The target is an RNA-binding protein from Chloroflexota, possibly a single domain of it: MVAKEGKMCLAKVYLSTNGQRELLVEEVTSLKIEGKMLHLRTLFGEQKEIAAAVREVDFQNSTITLDKLG

The starting antibody Fv, with heavy (HC) and light (LC) chains each numbered sequentially, is: VH: QVQLVQSGAEVKKPGSSVKVSCKASGGSLSRQVISWVRQAPGQGLEWMGWIVSFPNLENYAQKFQGRVIITADESSNTAYMELNSLKSEDTAVYYCAKNEFRGRSGIPYYGGYYIDIWGQGTMVTVSS VL: DIVLTQTPLSLPVSLGDQASISCRSSQSLLDSDGNTYLHWYLQKPGQSPKLLIYKVSNRYSGVPDRFSGSGSGTDFTLKISRVEAEDLGVYFCSQTRFNSPVTFGAGTKLELK

This is the structural model for those sequences.
């Protein structure tokens, strides 16, 4: 993106299943937790809804790992 | 050393909105979990939601979904809570609070998920 | 939501007494990372709450060692070995399990007889 500074906070969101971690969404700018539903917004304005729980947030590597709700 | 200073008391009519500010001094809000908790007169504490600005990770209590918007502005080191469609039962002292981050890489932290610093509180009175 | 039930709701004491406050959770507060997310706060009259104990038994910076926390799973206890005047107020337990709404106990008022 032109004119972007180093202030953008972007995350990679992974789905964890049976000990494996799969990249689900990149360049996530926000994640909102509403009950068992997660609402993700990407840098380009795309929105996704996922039935999952947040397992961990890694601020150093800018990653979020989700557990699928069974 | 870190202090959270909130905006002043407000008197509001039912149906209106309020936006309370929470400015940090002596430390940064960067990578902190900022919670909003309210306390009605003579009552206990009620959590409204929290935000982390990296990326924006927001968690709202179900009771307030659709009515509350929590934001943070890193450039002004200030967090905000906006509560819409006010009712008389929203009369309360509103606190902002931050959690100390104590995680290691790869471990979920918000967990420093214990509130360690509280703002002074903002009384919001909703009456006709 | 995870319900925290505190007992007693009012605890009259004399200075120098030992005090014990219970917090029971409707479900385990042990999280997937092996930590138990139960905390204790003191709110003195006219003040904001202040953190005393985090994750069951860890004293926050500046908290006197007469305060101790214990428990596991669903049952937790805050003890004050020798109550001092500055300890009077309302004590709240709180839980902050990841992926659960934050909740508080109703409070226990520690007051003079």

All structures and outcomes here are computed predictions, with no binding measurements behind them.

The first design carries HC R31S, in CDR-H1, and scores level with the starting sequence, which remains the working design. Both arginine and serine rest against target F59, suggesting that this contact needs neither a long side chain nor a positive charge.

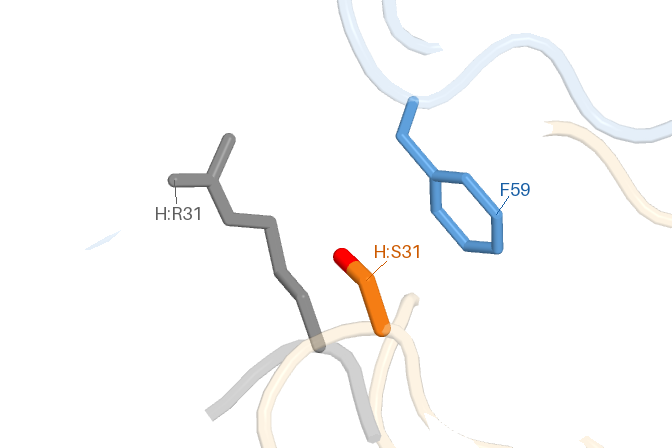
HC R31S beside target F59, with the old side chain in gray, the new one in orange and the target in blue. The close-ups each come from a single predicted structure, whose polar contacts are dashed; the text follows the consensus of the predictions, so the two can differ.

HC P55W, in CDR-H2, is computed to be neutral and is not retained. Proline touches target A11 and I64, while tryptophan also reaches C9, V57, F59 and S62. However, neighboring HC N56 loses its backbone hydrogen bond to target T29, so the cost of accommodating the large ring may offset its wider coverage.

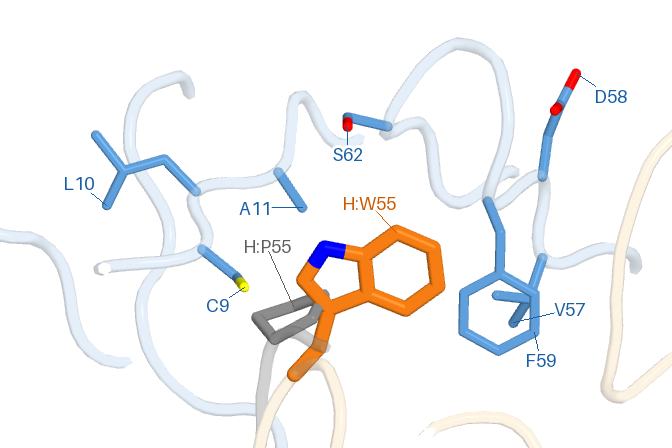
HC P55W among target C9, A11, V57, F59 and S62.

One position along, HC N56K makes no appreciable difference to the score and is set aside. Lysine keeps the contact with target S30 and the backbone bond to L31, but not the bond to T29. Elsewhere, HC P55 gains target V57 and F59, and HC Y110 replaces LC F98 against target R55. These exchanges appear to balance.

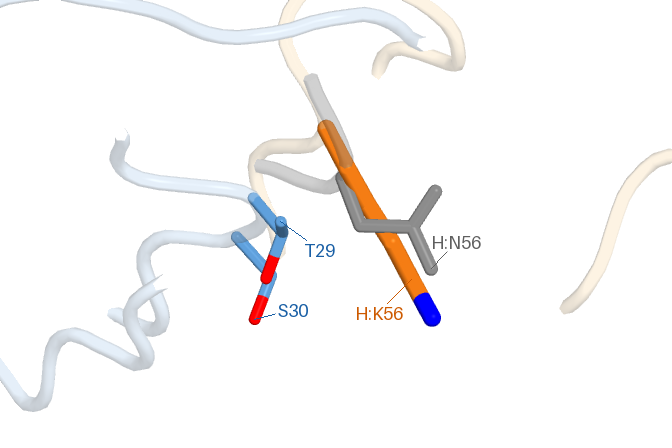
HC N56K next to target T29 and S30.

A design with HC P55I ties with the working design, so proline stays. The branched side chain keeps target I64 and trades A11 for V57, while hydrogen bonds from HC N56 to target T29 and from LC N99 to target V54 disappear. Added hydrophobic bulk alone seems insufficient here.

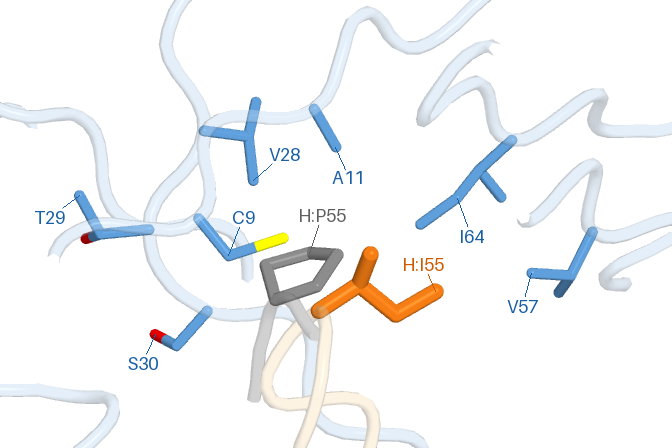
HC P55I with target A11, T29, V57 and I64.

In CDR-H3, HC S105K is neutral in silico and is not adopted. Serine has no persistent partner, whereas lysine lies against target D58. The charges are complementary, but a flexible lysine may give up about as much in mobility and hydration as it gains.

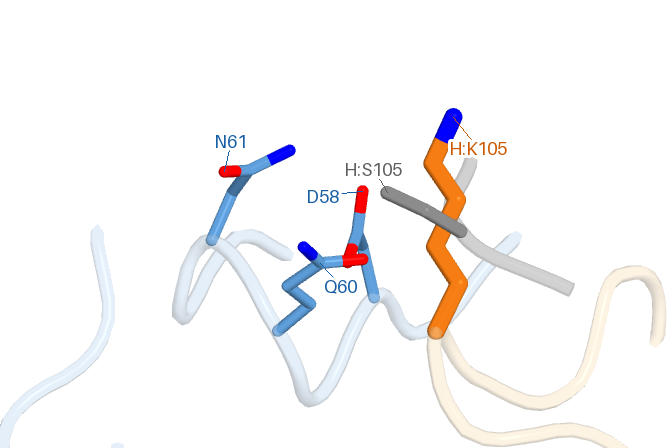
HC S105K near target D58, Q60 and N61.

The CDR-H2 charge reversal HC E58R underperforms the working design in silico and is dropped. Glutamate pairs its backbone with target L31 and I33 and lies against K32. The arginine design cannot be placed reliably on the target, so its contacts are unknown. One plausible inference is that a positive charge beside target K32 unsettles the backbone pairing.

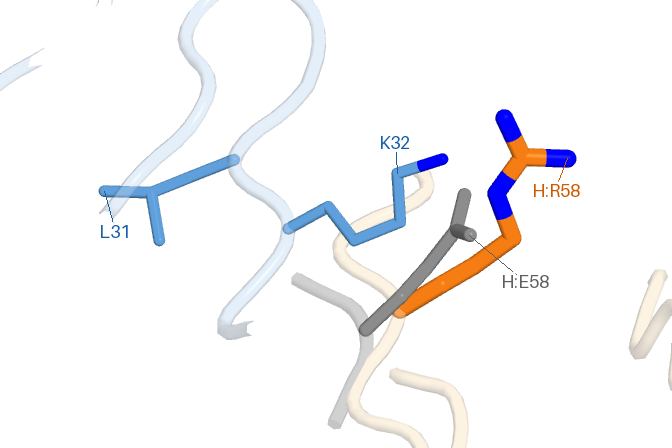
HC E58R laid onto the earlier design's pose, beside target L31 and K32.

HC V52D, in the same loop, is computed to be unfavorable, and valine is kept. Valine offers a nonpolar surface to target F59, whereas the aspartate design yields no dependable model of the complex. The likely difficulty is stripping water from a carboxylate next to a phenyl ring that cannot compensate for it.

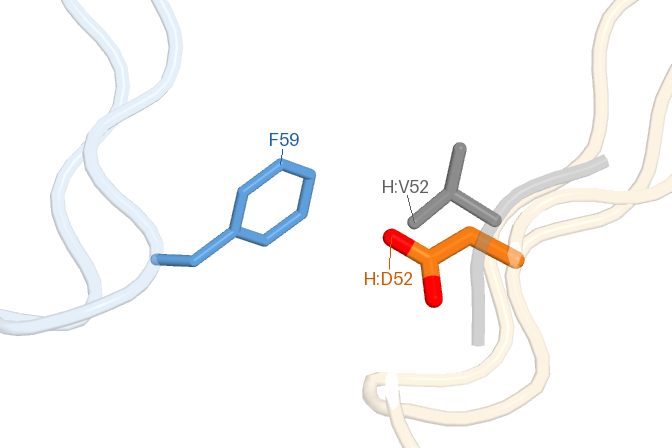
HC V52D superimposed on the earlier design's pose, near target F59.

With HC P108I, in CDR-H3, the next design scores above the working design and replaces it. Proline only grazes target V57; isoleucine forms a backbone hydrogen bond with that residue and leans on F59. The binding pose shifts, and further backbone bonds join HC G106 to target F59 and HC Y110 to target R55. Meanwhile, HC F101 leaves target F59, and LC N99 loses its bond to target V54. Proline lacks an amide hydrogen and restricts backbone geometry, so its removal probably lets the loop pair along the target strand.

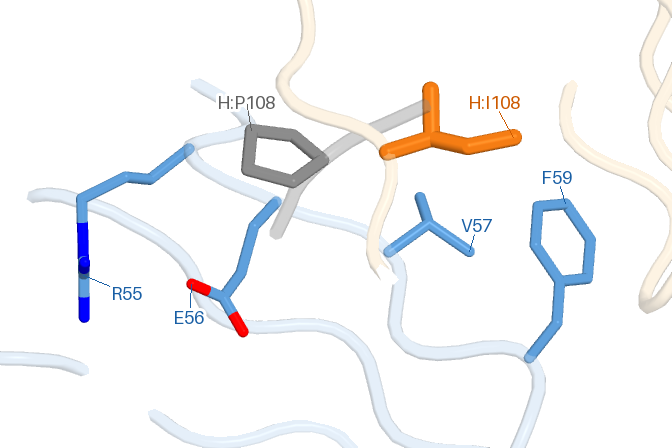
HC P108I alongside target R55, E56, V57 and F59.

On this background, HC Y110L is superior by the score and is carried forward. The CDR-H3 tyrosine contacts target I33 and V54; leucine gives up I33 but keeps V54 and the backbone bond to R55. HC W50 now meets target I33, and HC I108 settles against target V57. The smaller side chain may allow its neighbors to fit this hydrophobic surface more closely.

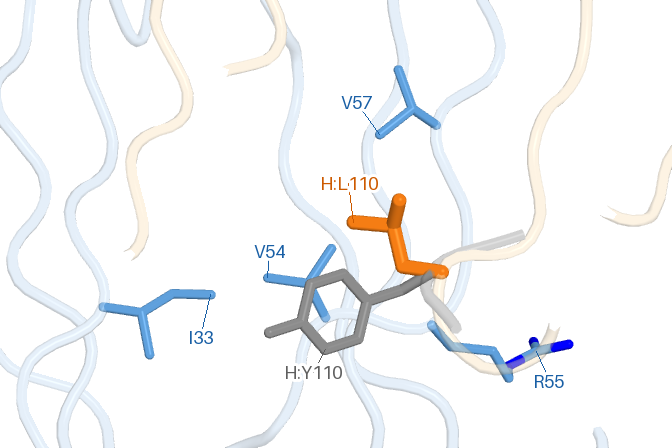
HC Y110L with target I33, V54, R55 and V57.

HC L57F, in CDR-H2, scores far below the working design and is discarded. Phenylalanine retains leucine's contacts with target L31, I33 and V54 and adds V57. Yet HC I108 no longer rests against target V57, and HC L110 loses its backbone bond to target R55. The ring appears to crowd CDR-H3, gaining a local contact at the expense of the adjacent loop.

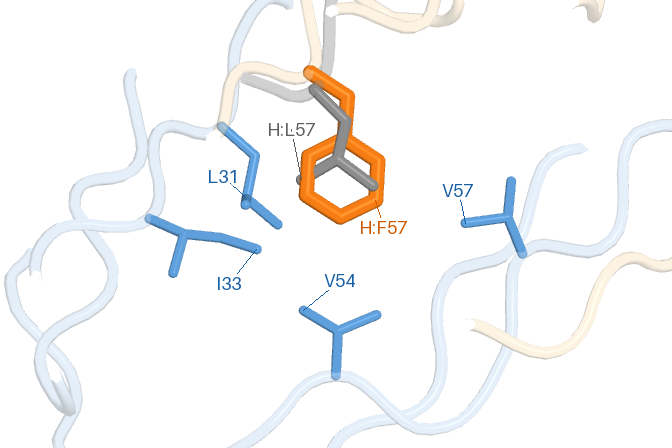
HC L57F among target L31, I33, V54 and V57.

The CDR-H3 mutation HC G111I leaves the score essentially unchanged and is not kept. Glycine makes only glancing contact with target R55, and isoleucine finds no lasting partner, so the added side chain seems to lie outside the interface.

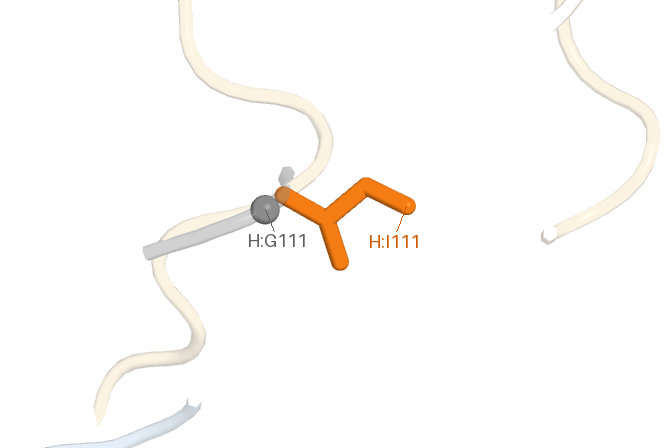
HC G111I, with no target residue close enough to be drawn.

In CDR-H2, HC P55F outperforms the working design in silico by a wide margin and is incorporated into it. Proline at this stage touches target A11, T29 and I64. Phenylalanine releases T29, keeps A11 and I64, and extends over V57, D58, F59 and S62, while HC F54 withdraws from target S62. A phenyl ring plausibly fills this largely nonpolar patch better than isoleucine, and more easily than tryptophan, which reaches similar residues without benefit. Those alternatives are tested only before HC P108I and Y110L, however, so the altered pose may matter as well as side-chain shape.

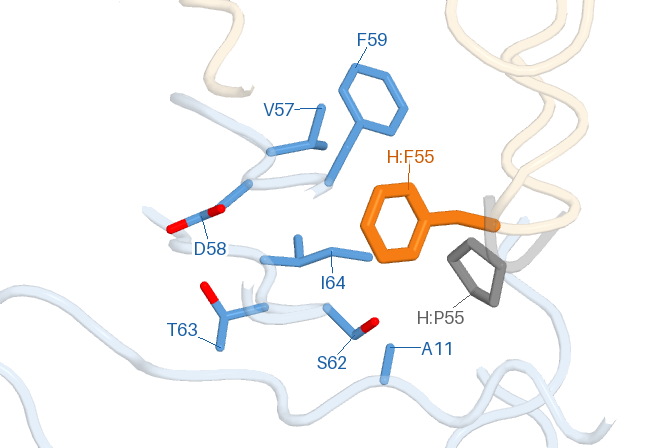
HC P55F against target A11, V57, D58, F59, S62 and I64.

The conservative CDR-H1 mutation HC R31K scores on a par with the new working design, and arginine stays. Lysine preserves the contact with target F59; elsewhere, HC E58 gains contact with target K32 and HC I108 loses its packing against target V57. Together with the serine result, this suggests a tolerant position.

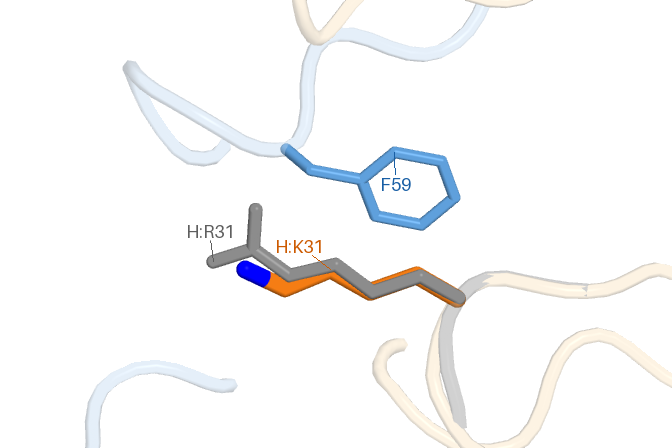
HC R31K beside target F59.

HC I107R, in CDR-H3, is computed to be neither favorable nor unfavorable and is left out. Isoleucine lies across target E56 and D58, and arginine forms salt bridges with both. The cost of desolvating the charged groups may cancel their attraction.

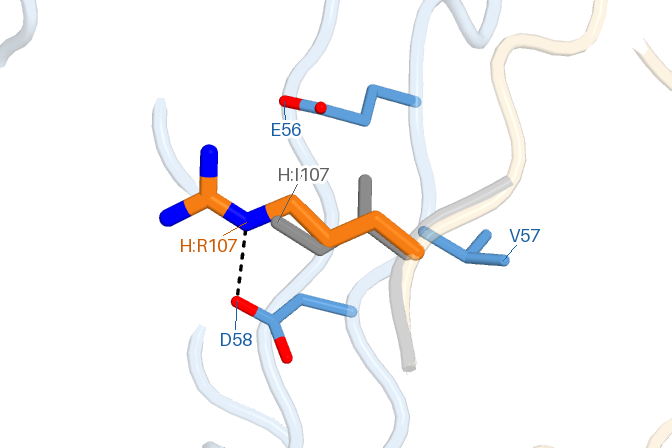
HC I107R with target E56, V57 and D58.

A design bearing HC N56S, in CDR-H2, matches the working design by the score and does not replace it. Serine maintains the contact with target S30 and the backbone bond to L31, but lacks asparagine's hydrogen bond to the T29 backbone. As with lysine, the link to target T29 appears dispensable.

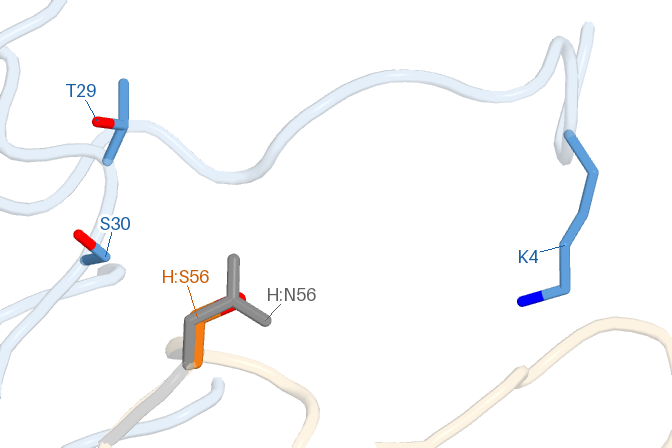
HC N56S near target K4, T29 and S30.

The best design overall combines HC P55F, P108I and Y110L, scores far above the starting sequence and has a confidently predicted interface: VH: QVQLVQSGAEVKKPGSSVKVSCKASGGSLSRQVISWVRQAPGQGLEWMGWIVSFFNLENYAQKFQGRVIITADESSNTAYMELNSLKSEDTAVYYCAKNEFRGRSGIIYLGGYYIDIWGQGTMVTVSS VL: DIVLTQTPLSLPVSLGDQASISCRSSQSLLDSDGNTYLHWYLQKPGQSPKLLIYKVSNRYSGVPDRFSGSGSGTDFTLKISRVEAEDLGVYFCSQTRFNSPVTFGAGTKLELK

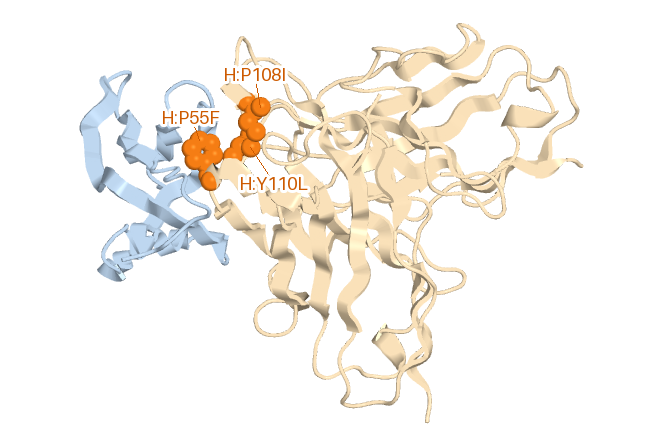
The final complex, with the target in pale blue, the binder in pale orange and the mutated side chains as orange spheres.

The predictions favor a binder that pairs its backbone with two target strands and covers the hydrophobic surface between them. HC N56 and E58 bond to the strand bearing target L31 and I33, while HC G106, I108 and L110 bond to target F59, V57 and R55, respectively. The preferred side chains are phenylalanine at HC 55, leucine rather than an aromatic ring at HC 57 and 110, and isoleucine, with its available backbone amide, at HC 108. Nonpolar valine suits HC 52 beside target F59, and glutamate suits HC 58 near target K32. LC S32, F98 and N99 complete the modelled interface around target A53 to R55, although their preferences are untested.

The same predictions argue against proline at HC 108, a negative charge at HC 52, a positive charge at HC 58 and extra bulk at HC 57. HC 31, 56, 105, 107 and 111 accept the mutations tried without benefit, even where new salt bridges form. Predicted binding improves most where nonpolar side chains fit together and leave both stretches of backbone pairing in place.